Scientist: The surface this nanobody covers on its target, a bacterial GIY-YIG domain-containing protein, runs from a stretch of beta strand across neighbouring helices and a short loop.

The target sequence is: MQNSWFYILKCSDDSFYCGCTSNLENRINEHKLGKFKGYTSARLPVKLVYSQEFSDIIDAISAERQIKKWSRKKKEALINGDFDLLHELAKCKNETASDNK

The starting nanobody is: QVQLQESGGGLVQPGSSLRLSCAASGFTFGYSNMAWVRQAPGKGPEWVSSINFEGNKIWYATSVKGRFSISRDNPSKTLYLQMNSLRPEDSAVYYCARFDVLRLGDPFGYRGQGTQVTVSS

This is the structural model for those sequences.
């Protein structure tokens, strides 16, 4: 049985990087070591600020695709656990609640 | 599979304290944001408090702020809620919950059986 993860890193320029992986701890260590040429390697150091485990990789991919498009304010609300804002987001961006307000 | 087991509830008088515990298994507790939710008879679930996976960001509902304290011990996979100055309106079944970002309409679907807290004179 292999779990999957959605995660958010905070980068050195205060930006957020969203990703998904089958091995959270290893992937975070690889980002910290600059092993991926691109966004995070150009913005080290990085820190894990949010993660969620899924039993189905499709759900982790879906979370990444949806949440990486969010505004900075929405990502900050998720990272900070602002449930009032997150509840409002369920009416607009939840995969099961497209028009339910 | 996610398993959460709440304990520590009871029948107490107003002004008393209780400490709830939640034993977690079936997921990586140390990387999961956690919450306490309560449900009184005939009412919907009410969020009480949240704590991030590192334990350094904590939030409370206005109704409990200053009276309740959430904490976690990641090595033992245990979530806690210290409840002080209990009031009759705090009477409810208290659930430990893992947040689900894809189910924001019911973000506390991963929860245990609950533990009953009854505050009555």
């Amino acid at each position: 049985m292999q779990n999957s993860w959605f995660y958010i890193l905070k980068c050195s320029d205060d930006s957020f990087y969203c990703g998904c992986t089958s091995n959270l701890e290893n992937r975070i260590n690889e980002h910290k070591l600059g092993k991926f040429k691109g966004y995070t390697s150009a913005r080290l150091p990085v820190k894990l600020v949010y993660s969620q485990e899924f039993s189905d990789i499709i759900d982790a991919i879906s979370a990444e695709r949806q949440i990486k498009k969010w505004s900075r304010k929405k990502k900050e609300a998720l990272i900070n656990g602002d449930f009032d804002l997150l509840h409002e987001l369920a009416k607009c961006k939840n995969e099961t609640a497209s028009d339910n307000k | 599979q996610v398993q959460l087991q709440e304990s520590g509830g009871g029948l107490v008088q107003p002004g008393s304290s209780l400490r709830l515990s939640c034993a977690a298994s079936g997921f990586t507790f140390g990387y999961s944001n956690m919450a306490w939710v309560r449900q009184a008879p005939g009412k919907g679930p009410e969020w009480v408090s949240s704590i991030n996976f590192e334990g350094n960001k904590i939030w409370y509902a206005t109704s409990v702020k200053g009276r309740f304290s959430i904490s976690r011990d990641n090595p033992s996979k245990t979530l806690y809620l210290q409840m002080n100055s209990l009031r009759p309106e705090d009477s409810a079944v208290y659930y430990c919950a893992r947040f689900d970002v894809l189910r924001l309409g019911d973000p506390f679907g991963y929860r245990g059986q609950g533990t009953q807290v009854t505050v009555s004179s």

Colleague: Numbering is sequential along each chain, with no antibody scheme. All structures and binding outcomes here are computed, not measured.

Scientist: Binder N33, in CDR1, only grazes target Y50 on the strand. Is N33->M likely to hurt the interaction?

Colleague: No, predicted binding stays about the same, so the starting sequence remains the working design. Methionine reaches target Y50, G81 and F83, while binder L104 loses target A90. The wider reach brings no clear gain in this round.

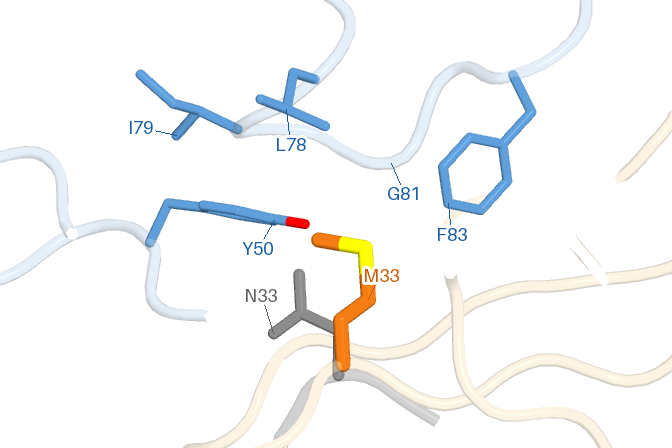
N33->M, with the old side chain gray, the new one orange, and target Y50, L78, I79, G81 and F83 blue. Here and below, any dashes link polar atoms that lie close in one sampled model; the text counts only contacts that most of the models share.

Scientist: Binder W59, in CDR2, lies against target N80 and G81, where a helix gives way to the loop. Tell me plainly whether W59->N helps or harms binding.

Colleague: It helps, according to the prediction, and is carried forward. Asparagine hydrogen-bonds to the backbone of target N80 and G81 and rests against G81 and D82. Elsewhere, binder F99 gains a backbone hydrogen bond to target Q52, and binder V101 meets target W70. A small amide probably suits this exposed backbone better than a broad ring does.

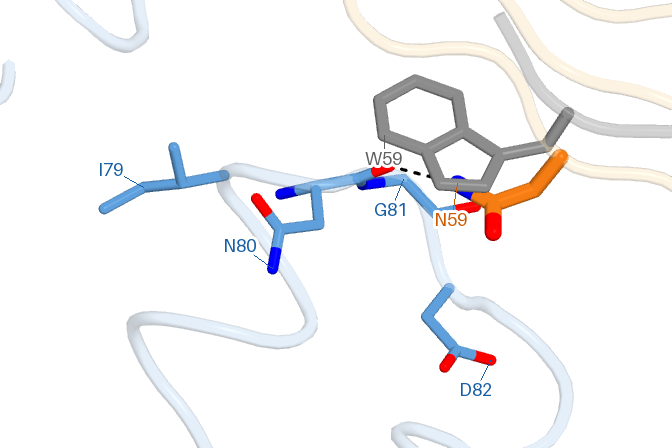
W59->N beside target I79, N80, G81 and D82.

Scientist: With N59 in place, binder N33 rests on target Y50. If we introduce N33->M now, should we expect the binder to improve?

Colleague: No, expect no meaningful difference, and N33 stays. Methionine again spans target Y50, G81 and F83, and binder F99 also picks up target Y50. The contacts alone don't explain why this adds nothing.

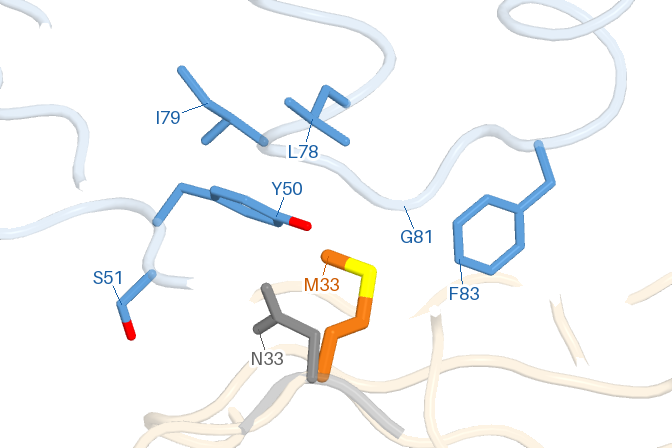
N33->M among target Y50, S51, L78, I79, G81 and F83.

Scientist: Binder N59 hydrogen-bonds to the backbone of target N80 and G81. Give a verdict on N59->Y: tighter, looser or the same?

Colleague: Looser, as modelled, so asparagine stays. Tyrosine still touches target G81 and D82 but gives up the hydrogen bonds. Binder S50 also loses its side-on contact with target F83, and binder V101 loses target W70. Both aromatics tried at this position trail asparagine, which suggests that pairing with the loop backbone matters more than covering it.

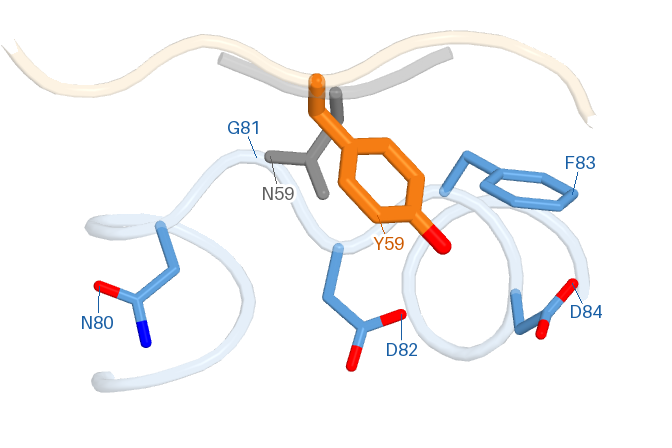
N59->Y beside the target stretch from N80 to D84.

Scientist: Binder L102, in CDR3, sits against target F54 and the helix residues D59, S62 and A63. In short, what is the expected effect of L102->E?

Colleague: Essentially no effect on binding is expected, and leucine is retained. Glutamate keeps target F54 but puts its negative charge near target D59. Binder F99 gains target Y50 and loses its backbone bond to Q52, while binder N59 loses its bond to target G81 and binder V101 loses target W70. That looks unfavorable, so the tolerance isn't evident from the contacts.

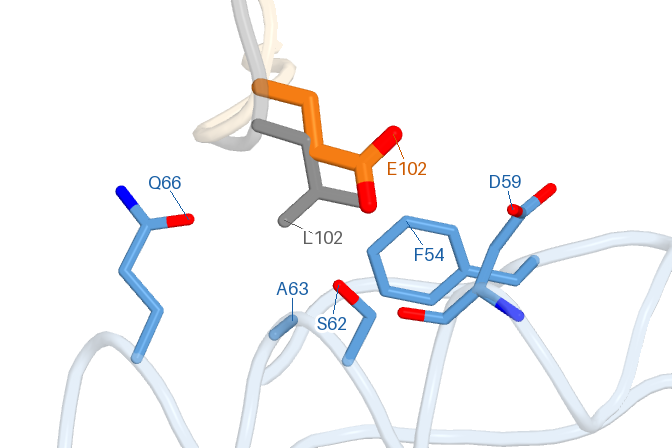
L102->E with target F54, D59, S62, A63 and Q66.

Scientist: Binder E54, in CDR2, forms a salt bridge with target K47. Is E54->D tolerated without loss of affinity?

Colleague: Yes, predicted affinity is about unchanged, though the working design keeps E54. The shorter aspartate has no lasting contact with the target, and binder N59 no longer nestles against target G81. The bridge may be worth little, as is common where water competes for surface charges.

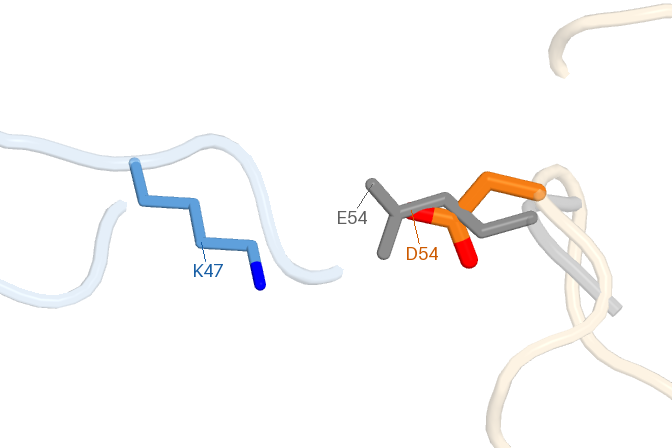
E54->D with target K47.

Scientist: Binder S50, in CDR2, hydrogen-bonds to the backbone of target G81 and touches F83. Is S50->P likely to hurt?

Colleague: No, the modelled interaction holds roughly level, and serine stays. Proline cannot donate that hydrogen bond but fits against target G81 and F83, while binder V101 loses some contact with target Q52. Nonpolar contact may make up for the missing bond.

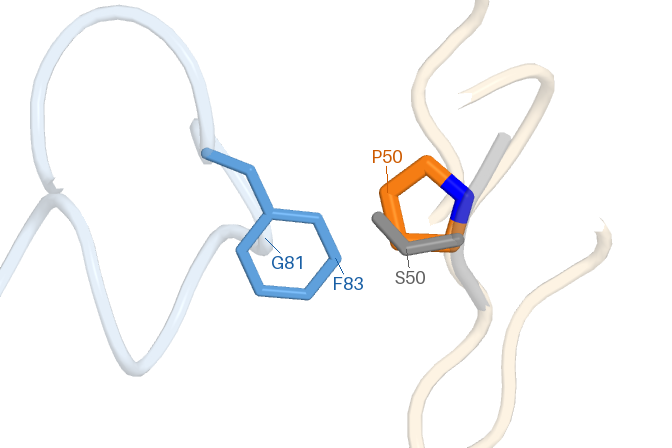
S50->P next to target G81 and F83.

Scientist: Binder F99, in CDR3, leans on target L78 and F83 and makes a backbone hydrogen bond to Q52. Does F99->V help or harm?

Colleague: It helps predicted binding, and V99 joins N59 in the working design. Valine itself touches only target F83, but other binder residues gain: S50 meets target G81, V101 meets target Y50, and P107 meets target F83. Binder N59's bond to target G81 and binder V101's contact with target W70 disappear. A smaller hydrophobic side chain plausibly lets its neighbours settle closer to the target.

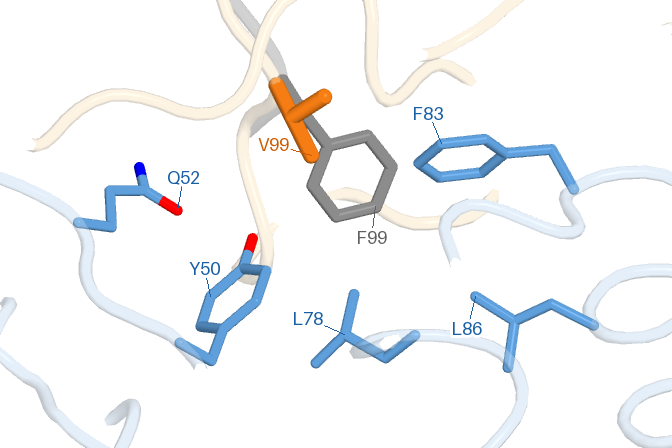
F99->V among target Y50, Q52, L78, F83 and L86.

Scientist: Binder F27, in CDR1, makes only glancing contact with target E53. What is the verdict on F27->K: tighter, looser or the same?

Colleague: Much looser in the prediction, so it is dropped. Lysine finds no stable partner on the target. Binder T28 now presses against target E53 but loses its backbone hydrogen bond to it, and binder P107 loses target F83. This phenylalanine often tucks into the nanobody to support CDR1, so a charge here may disturb the loop's shape.

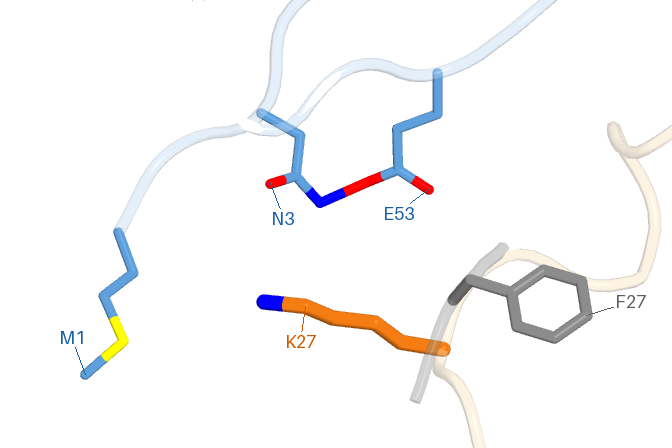
F27->K with target M1, N3 and E53.

Scientist: Binder V99 touches target F83. If we introduce V99->N, should we expect an improvement?

Colleague: No, expect a decline, so valine stays. Asparagine still meets target F83, and binder R98 gains a hydrogen bond to the backbone of target E53, but binder F108 loses target F83. A polar amide is probably a poor fit in the hydrophobic cluster around that ring.

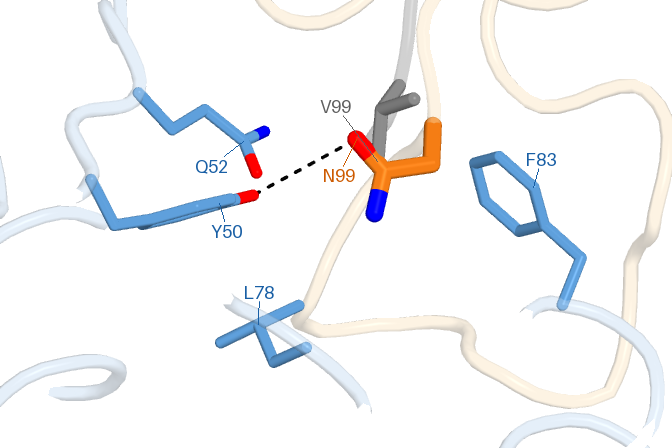
V99->N among target Y50, Q52, L78 and F83.

Scientist: Binder N52, in CDR2, just brushes target I79. Briefly, what effect should N52->K have on binding?

Colleague: It is expected to diminish binding sharply, and N52 is kept. Lysine hydrogen-bonds to the backbone of target V49, and binder R98 to that of target E53. However, binder F53 loses target V49, binder E54 loses its bridge to target K47, and binder K57 loses target I79. The long, charged side chain seems to displace the surrounding CDR2.

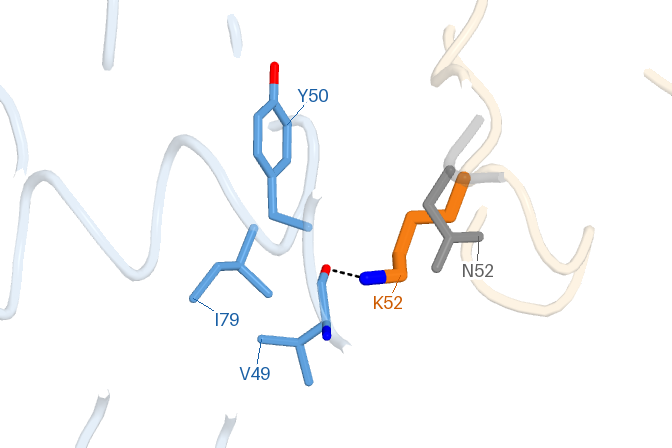
N52->K near target V49, Y50 and I79.

Scientist: Binder N33 still lies against target Y50. Is N33->S tolerated without loss of affinity?

Colleague: Yes, computed affinity is about the same, and the working design stays as it is. Serine scarcely reaches target Y50, which suggests that asparagine's contact there contributes little.

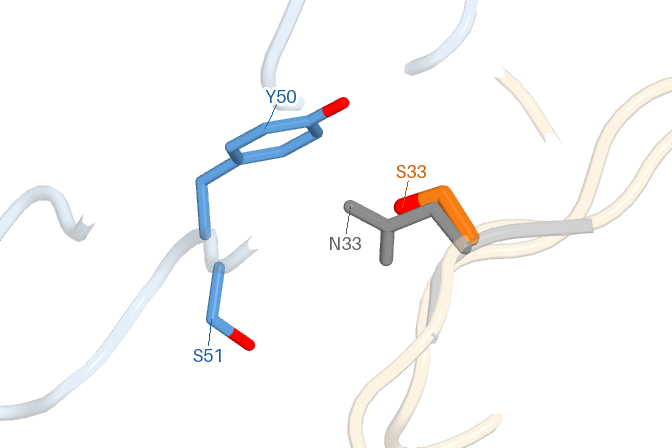
N33->S beside target Y50 and S51.

Scientist: Back at binder V99, against target F83, is V99->I likely to hurt the interaction?

Colleague: No, it is predicted to stay much the same, and V99 remains. Isoleucine keeps the contact with target F83. Both side chains are branched, nonpolar and smaller than phenylalanine, which appears to be what this spot favors.

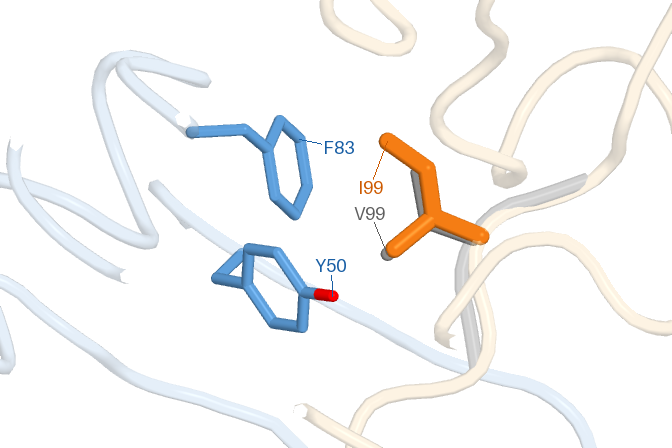
V99->I with target Y50 and F83.

Scientist: Binder N33 has target Y50 as its partner. Plainly, does N33->I help or harm?

Colleague: It harms predicted binding badly and is discarded. Isoleucine still touches target Y50, but binder K57 loses target I79, binder N59 loses target D82, and binder P107 loses target F83. Branching close to the backbone may crowd this position and shift the loops around it.

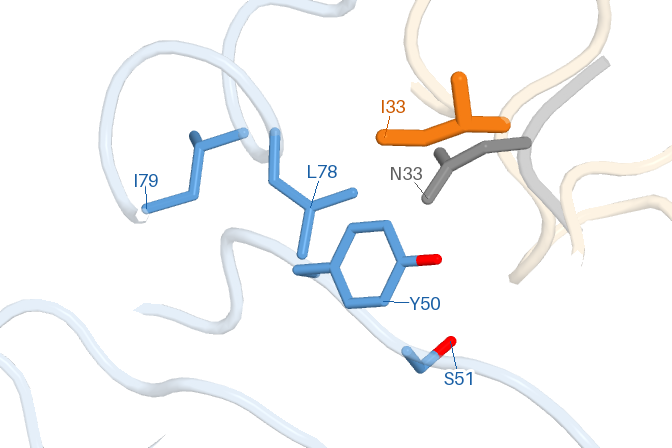
N33->I among target Y50, S51, L78 and I79.

Scientist: The working design carries N59 and V99, with binder N33 on target Y50. If we introduce N33->M in this setting, should we expect it to improve?

Colleague: Yes, improvement is expected, and M33 is adopted. Methionine contacts target Y50, G81 and F83, just as in the rounds where it makes no difference. Only F99->V separates this background from the previous methionine round, so the smaller valine may leave room for a flexible, unbranched chain to sit comfortably by target F83.

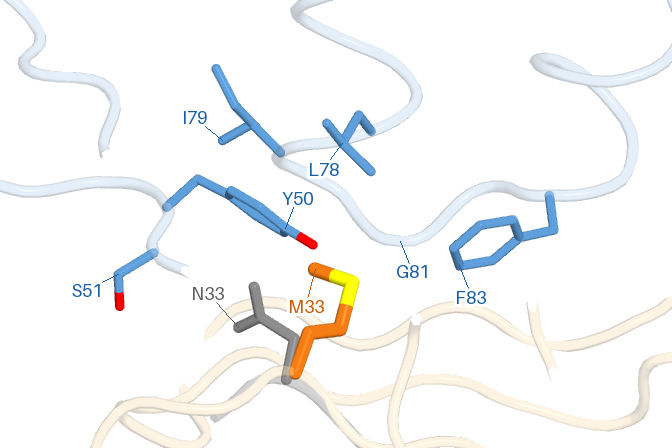
N33->M with target Y50, S51, L78, I79, G81 and F83.

Scientist: Binder I58, in CDR2, only skims target N80. Your verdict on I58->E: tighter, looser or the same?

Colleague: About the same, as computed, so isoleucine stays. Glutamate makes no persistent target contact, and this side chain probably has little part in the interface.

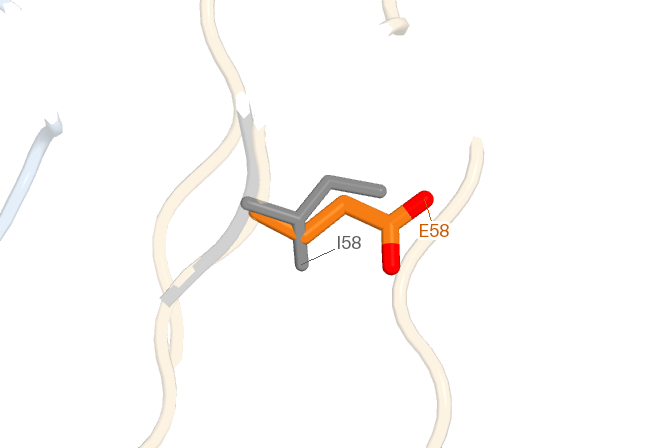
I58->E, with no target residue near enough to be drawn.

Scientist: Which design comes out best overall?

Colleague: The one carrying N33->M/W59->N/F99->V. It is predicted to bind far better than the starting nanobody, and its interface is modelled with confidence.

Its sequence is: QVQLQESGGGLVQPGSSLRLSCAASGFTFGYSMMAWVRQAPGKGPEWVSSINFEGNKINYATSVKGRFSISRDNPSKTLYLQMNSLRPEDSAVYYCARVDVLRLGDPFGYRGQGTQVTVSS

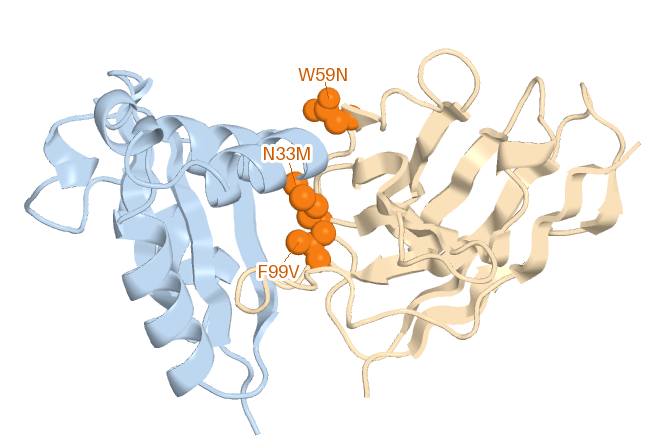
The whole final complex, with the target pale blue, the binder pale orange and the side chains of N33->M/W59->N/F99->V as orange spheres.

Scientist: What does this target want from a binder?

Colleague: The predictions favor a closely fitted, largely hydrophobic cluster around target F83, formed by binder M33, W47, S50, V99, P107 and F108. Position 99 does best with valine or isoleucine, and with valine there, position 33 benefits from methionine. Next to this cluster, they favor a small hydrogen-bonding residue, asparagine, at binder 59 to meet the backbone around target N80.

Along the target strand, binder T28, Y31, D100 and V101 supply hydrogen bonds to S51, Q52 and E53, though no round tests those binder residues. Binder positions 50, 54, 58 and 102 each tolerate the one substitute tried.

The predictions argue against large aromatics at binder 59, phenylalanine or a polar amide at 99, and isoleucine at 33. They also strongly disfavor lysine at 27 or 52, where residues that hardly contact the target may be holding the binding loops in shape.